Client: The target is a cyclic nucleotide-binding domain-containing protein from Alphaproteobacteria, possibly just one domain of it, and the binder is a nanobody. How does the starting design sit?

Target: MHCNSLNNNHTNILSSSKKTQLFRKNQTIYSEKEKINNIFIILDGFVESSSSKKCSQKKITLQKGSSLGLIDTILDRPYSRNMCAKSTVSLAVIDKDFLKDILFNNSFSSVLIKSLVIDIDNKYPHTWS

Starting nanobody: QVQLVESGGALVQPGGSLRLSCAASGFIFSFTNVRWYRQAPGKEREWVAGMLKGSRSPSYEDSVKGRFTISRDDARNTVYLQMNSLKPEDTAVYYCNVQDDGEYWGQGTQVTVSS

Predicted complex (target, then binder):
């Protein structure tokens, strides 16, 4: 018989919060040029990042803690890279409008955030998302 | 087993129209992600259009917005890509992609836009 107190609490919290998505190995998370709707954070597993653009064709393996689509969201552009699960992957899903509301509720902070992201993207075009 | 069959590719003149179909068996489309991709000779496969689970509207790559329309008929397990005002740069093999618990690709259908 299950010990119920902590498991029941975690089950109730997870049932009330459906902001996690699972992907199996080799599944597409999103594709280059696809319209952006969500940012993702890797909670577990490995994701391969790739691009058809010659200046950023290097494949990059991302793991727990990495964000997907954050730079693209801040720059208000489509997804700049292909993201494919290279293992079973658990992702936190964040709505782009919700994130933009949090990050840009202050005009001063929005200028600073955009400036930093522009500098990163200028130095590493379409390499980090 | 899941099978995807694309059809409708043809040779057309610039400005013409084509309707691509992707017929699927083995699952219910109303709970799946549907995307169209294309691959021109010597180029990487690129995303063109999508209707994703949890999204209320279809989405399109910038160069095809206003010209292409993705749609689905759940009763027939078929997805369509209506392509209008075709240009030579739309020449490619078009692939249907469907995702639920797995991910599946069709064989592709050739679209050629040439005078």
């Amino acid at each position: 018989m299950h010990c119920n107190s902590l498991n029941n609490n975690h089950t109730n919290i997870l049932s009330s919060s459906k902001k996690t998505q699972l992907f199996r190995k080799n599944q597409t998370i999103y594709s280059e040029k696809e319209k952006i709707n969500n940012i993702f954070i890797i909670l577990d597993g490995f994701v391969e990042s790739s691009s058809s653009k010659k200046c950023s064709q290097k494949k990059i393996t991302l793991q727990k803690g990495s964000s997907l689509g954050l730079i693209d969201t801040i720059l208000d552009r489509p997804y700049s890279r292909n993201m494919c699960a290279k293992s079973t992957v658990s992702l936190a899903v964040i709505d782009k409008d919700f994130l933009k509301d949090i990050l840009f509720n202050n005009s001063f902070s929005s200028v600073l955030i955009k400036s930093l992201v522009i500098d990163i993207d200028n130095k590493y075009p379409h390499t980090w998302s | 087993q899941v099978q995807l069959v694309e059809s409708g590719g043809a040779l057309v003149q610039p400005g013409g129209s084509l309707r691509l179909s992707c017929a699927a068996s083995g699952f219910i489309f109303s709970f799946t992600n549907v995307r169209w991709y294309r691959q021109a000779p010597g180029k990487e496969r690129e995303w063109v259009a999508g209707m994703l689970k949890g999204s209320r509207s279809p989405s399109y790559e910038d160069s095809v917005k206003g010209r292409f329309t993705i749609s689905r008929d759940d009763a027939r397990n078929t997805v369509y890509l209506q392509m209008n005002s075709l240009k030579p740069e739309d020449t490619a093999v078009y692939y249907c992609n469907v995702q639920d618990d797995g991910e599946y690709w069709g064989q592709g259908t050739q679209v050629t836009v040439s005078s």

Consultant: Structures and outcomes here are computed, with nothing measured in a laboratory. Numbering runs sequentially along each chain, without an antibody scheme.

The nanobody lies against target loops. Its CDR3 hydrogen-bonds to target Gln27 and Thr28, while CDR1's Arg35 forms a salt bridge with target Glu34 and CDR2's Ser59 rests on target Lys35. In the framework, Tyr37, Glu46, Trp47 and Glu61 cover target Ser31, Lys33 and Glu34, and Glu44 meets target Ser52.

Client: What happens with Arg35Glu, Ser59Gly and Asp101Glu together? Binder Arg35 pairs with target Glu34, Ser59 touches target Lys35, and Asp101's backbone bonds to target Gln27.

Consultant: Predicted binding is reduced, and the start remains the incumbent, our best design so far. The variant has no reliable placement. Repulsion between the new Glu35 and target Glu34 is plausible, but three substitutions share the result.

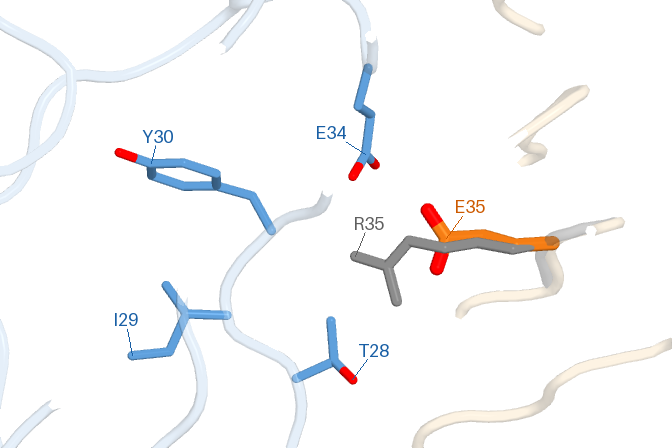
Arg35Glu is overlaid on the earlier pose near target Thr28, Ile29, Tyr30 and Glu34, with the old side chain gray, the new orange and the target blue. The close-ups each come from a single predicted structure, whose polar contacts are dashed; the discussion ignores those that don't recur across predictions.

Client: And Gln99Asn? This CDR3 glutamine hydrogen-bonds to the backbone of target Thr28.

Consultant: Predicted binding is greatly improved, making this the incumbent. Asn99 keeps that bond and adds one to target Gln27, so the shorter amide probably fits both partners. Binder Asp101 also trades its Gln27 bond for a salt bridge with target Arg24.

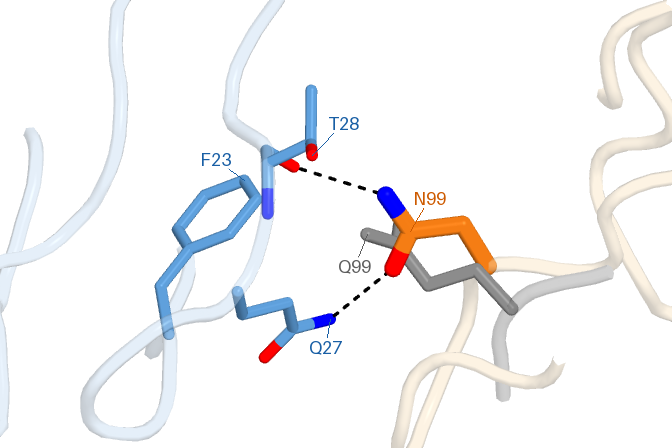
Gln99Asn is shown with target Phe23, Gln27 and Thr28.

Client: What about Asp101Gln, at the CDR3 residue now paired with target Arg24?

Consultant: It improves predicted binding and is carried forward. The salt bridge gives way to a hydrogen bond from Gln101's backbone to Arg24. A neutral residue may let the loop settle better, and an exposed charge pair often gains little against water.

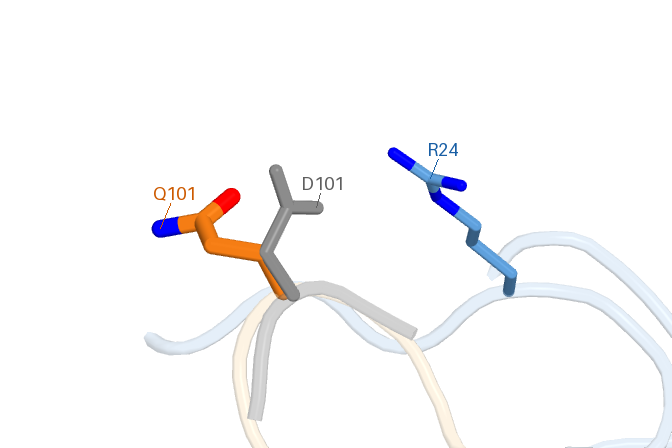
Asp101Gln appears beside target Arg24.

Client: Next door, binder Asp100 bonds to target Gln27 through its backbone. How does Asp100Gly fare?

Consultant: Predicted binding is reduced, so aspartate stays. The backbone bond survives, and binder Glu103 even gains packing on Gln27. The contacts leave the loss unexplained, though aspartate may help shape CDR3.

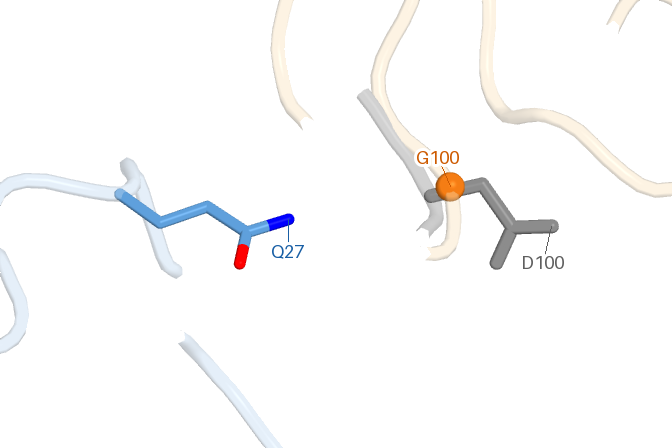
Asp100Gly is drawn with target Gln27.

Client: What does Thr32Trp do in CDR1, where the threonine has no consistent contact with the target?

Consultant: The incumbent stands, because predicted binding is reduced. Tryptophan finds no consistent partner either. Its bulk might disturb CDR1, but the interface shows no cause.

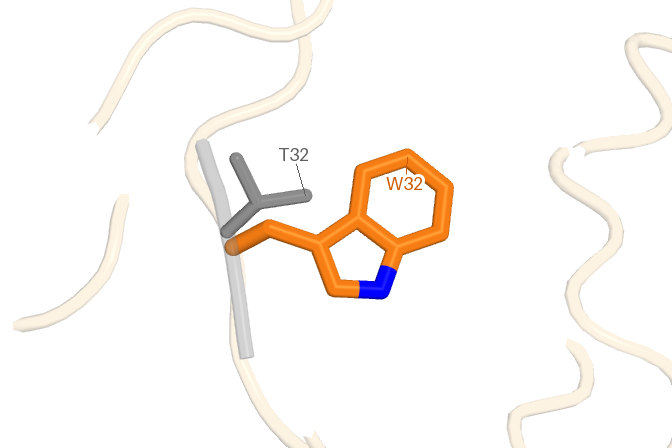
Thr32Trp is shown with no target residue near enough to draw.

Client: Suppose Thr32Trp comes with Asn33Ala and Asp100Gly. Neither CDR1 residue holds the target, while Asp100 has its backbone bond to target Gln27.

Consultant: Predicted binding is reduced, and none is kept. Trp32 now lies against target Gln21 and Phe23, Ala33 makes no lasting contact, and Gly100 retains the bond, with binder Glu103 again touching Gln27. The added packing apparently cannot rescue two substitutions that are each unfavorable alone.

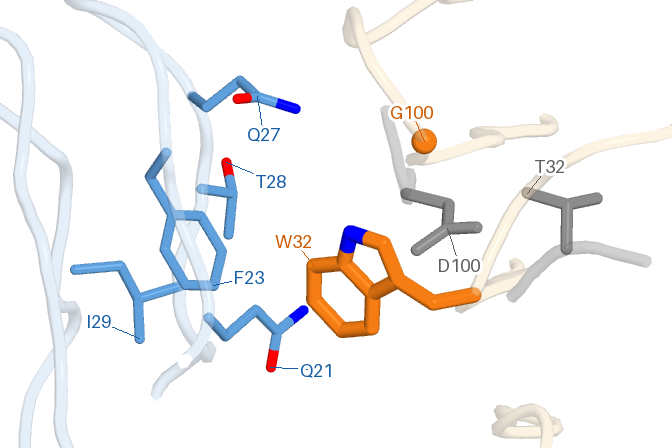
Thr32Trp and Asp100Gly appear with target Gln21, Phe23, Gln27, Thr28 and Ile29.

Client: How about Thr32Trp, Arg56Pro and Gly102Leu? Binder Thr32 and CDR2's Arg56 lack stable contacts, and CDR3's Gly102 only grazes target Gln27.

Consultant: This variant is dropped, with predicted binding sharply reduced and no dependable pose. Trp32 is already unfavorable alone, and proline could distort CDR2, but the blame cannot be divided.

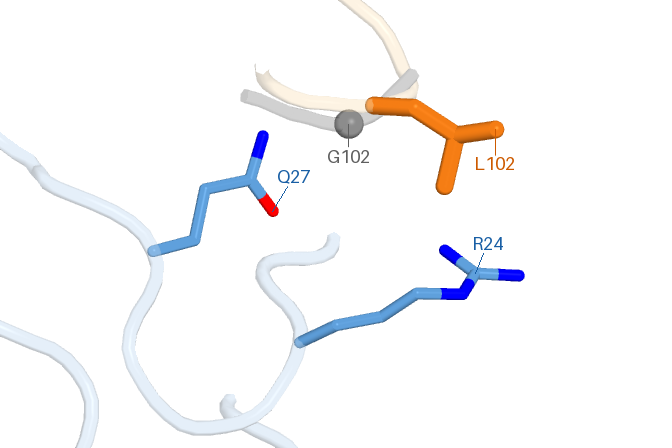
Gly102Leu is shown near target Arg24 and Gln27.

Client: And Arg35Pro alone, replacing the binder arginine that packs and pairs with target Glu34?

Consultant: Predicted binding is greatly reduced, so Arg35 stays. The complex has no convincing arrangement. Proline cannot form the salt bridge and may also disrupt the local backbone.

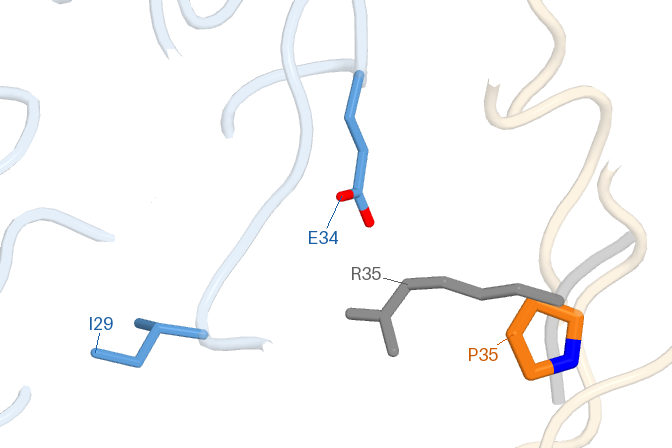
Arg35Pro is overlaid on the earlier pose beside target Ile29 and Glu34.

Client: What of Phe29Ser, Leu52Ile and Gly102Leu? In CDR1, Phe29 has no regular target contact; CDR2's Leu52 brushes target Glu34 and Asn37, and Gly102 brushes target Gln27.

Consultant: Together they improve predicted binding, and all three enter the incumbent. Ser29 remains uninvolved, Ile52 skims Glu34, and Leu102 packs against target Arg24, plausibly along its hydrocarbon stretch. Binder Ser55 gains a hydrogen bond to target Asn37, and Glu103 packs on Gln27. This variant alone cannot assign the credit.

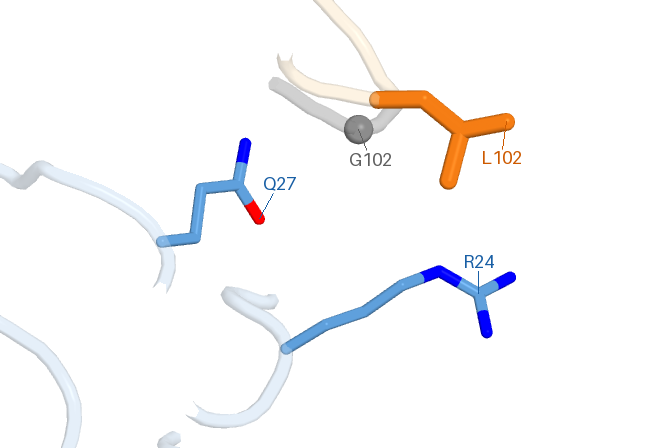
Gly102Leu is drawn alongside target Arg24 and Gln27.

Client: Now take Asn33Ala, Asp100Ser and Leu102Gly. Binder Asn33 has no settled contact, Asp100 bonds to target Gln27, and Leu102 leans on target Arg24.

Consultant: There is a large reduction in predicted binding, so the incumbent holds. No trustworthy pose emerges. Altering two CDR3 contact residues at once may loosen the loop, though Ala33 could contribute.

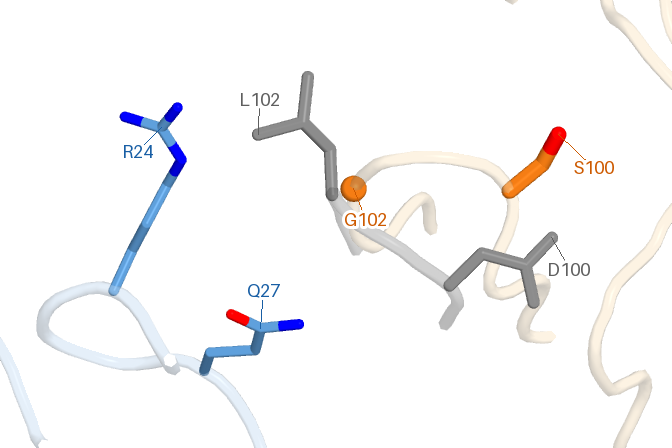
Leu102Gly and Asp100Ser are overlaid on the earlier pose near target Arg24 and Gln27.

Client: How does Glu103Asp do? This CDR3 glutamate packs on target Gln27 and Thr28, and hydrogen-bonds to Thr28's side chain and backbone.

Consultant: Predicted binding is steeply reduced, and glutamate is retained. The variant cannot be placed with confidence. Aspartate has the same charge but is one carbon shorter, suggesting that reach matters here.

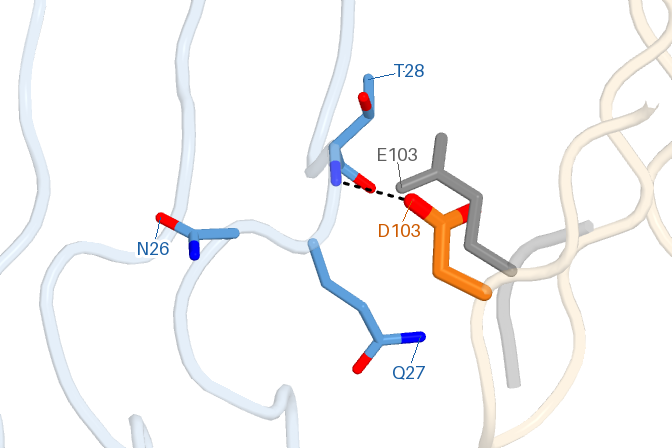
Glu103Asp appears with target Asn26, Gln27 and Thr28.

Client: And Asn99Tyr, where the binder's asparagine bonds to target Gln27 and the Thr28 backbone?

Consultant: Asn99 stays, as tyrosine leaves predicted binding much reduced, with no credible pose. The ring probably crowds a small polar site, consistent with asparagine also outperforming the longer glutamine.

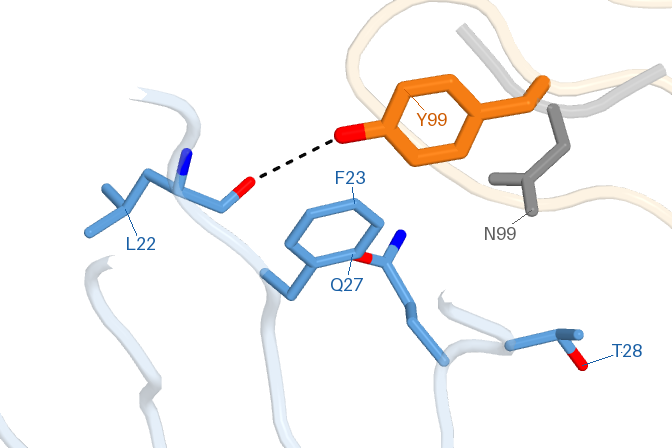
Asn99Tyr is shown among target Leu22, Phe23, Gln27 and Thr28.

Client: What about Ser55Gly in CDR2? The serine hydrogen-bonds to target Asn37.

Consultant: Predicted binding is essentially unchanged, and the incumbent keeps its serine. Glycine loses the contact, so that bond seems to contribute little, perhaps because water can replace it.

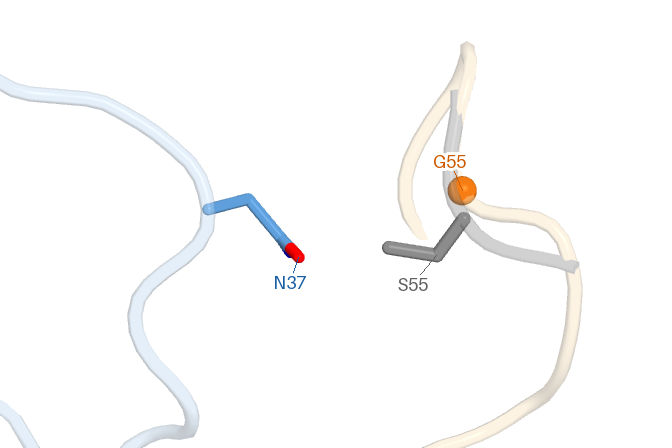
Ser55Gly is drawn next to target Asn37.

Client: What does Leu102Gly do by itself, given the binder leucine's packing on target Arg24?

Consultant: It reduces predicted binding, so leucine remains. Glycine loses Arg24 and merely skims target Gln27. This isolates a contribution from Leu102, probably through that packing, and suggests it helps explain the gain alongside Ser29 and Ile52.

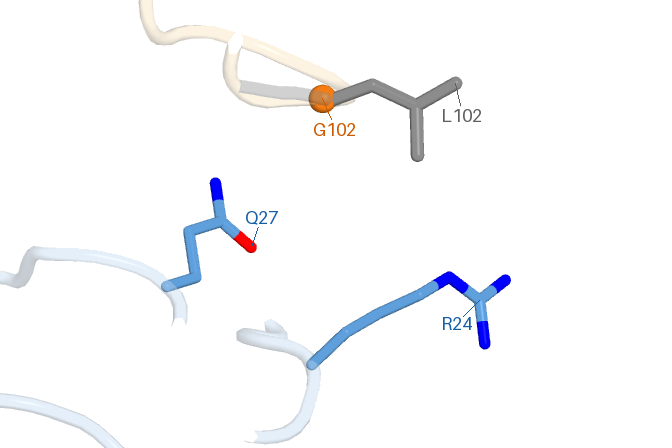
Leu102Gly appears beside target Arg24 and Gln27.

Client: And Asp100Ser alone, at the binder residue whose backbone bonds to target Gln27?

Consultant: Predicted binding is strongly reduced, and the variant is set aside. Ser100 hardly reaches Gln27. Binder Glu61 loses its packing on target Lys33, while Arg35 gains a bond to the target's Ile29 backbone, suggesting the whole nanobody shifts. With glycine also unfavorable, aspartate may be organizing the loop.

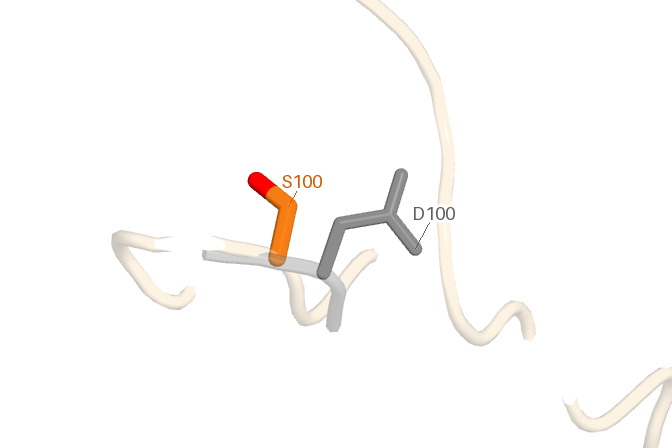
Asp100Ser is shown without any target residue close enough to include.

Client: How does Arg35Lys fare? The binder's arginine lies against target Glu34 and forms a salt bridge with it.

Consultant: Predicted binding is greatly reduced, so arginine is kept. Lysine preserves both the packing and the salt bridge, so those contacts do not explain the drop. Arginine's broad, flat guanidinium group may offer geometry that lysine cannot match.

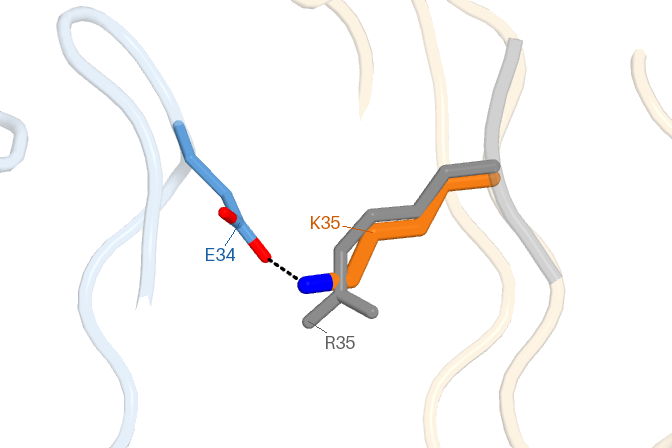
Arg35Lys is drawn with target Glu34.

Client: Which design comes out best overall?

Consultant: The incumbent carrying Phe29Ser, Leu52Ile, Gln99Asn, Asp101Gln and Gly102Leu. Its predicted binding is greatly improved over the start, although confidence in the modelled interface is only moderate.

Final nanobody: QVQLVESGGALVQPGGSLRLSCAASGFISSFTNVRWYRQAPGKEREWVAGMIKGSRSPSYEDSVKGRFTISRDDARNTVYLQMNSLKPEDTAVYYCNVNDQLEYWGQGTQVTVSS

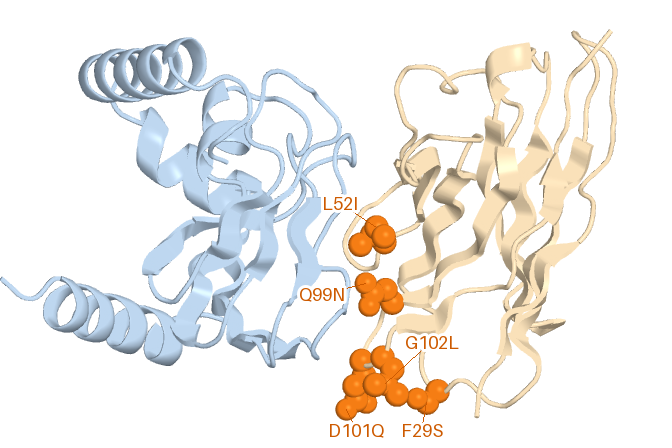
The whole final complex has the target in pale blue, the binder in pale orange and side chains differing from the start as orange spheres.

Client: So what does this target want from a binder?

Consultant: The predictions favor a closely fitted CDR3 against target Arg24, Gln27 and Thr28. That means a short amide at binder position 99, aspartate at 100, neutral glutamine over aspartate at 101, leucine at 102 to pack on Arg24, and glutamate at 103, long enough to bond with Thr28.

They also favor arginine specifically at binder position 35, facing target Glu34. Framework Tyr37 and Trp47 supply aromatic packing around target Ser31, and acidic Glu46 and Glu61 pair with target Lys33, though none of these four is varied. Binder Ser55's bond appears dispensable.

The predictions argue against tryptophan at binder position 32, tyrosine at 99, glycine or serine at 100, glycine at 102 and proline at 35. They also warn against relying on charge alone, since Arg35Lys and Glu103Asp both preserve it and both greatly reduce predicted binding.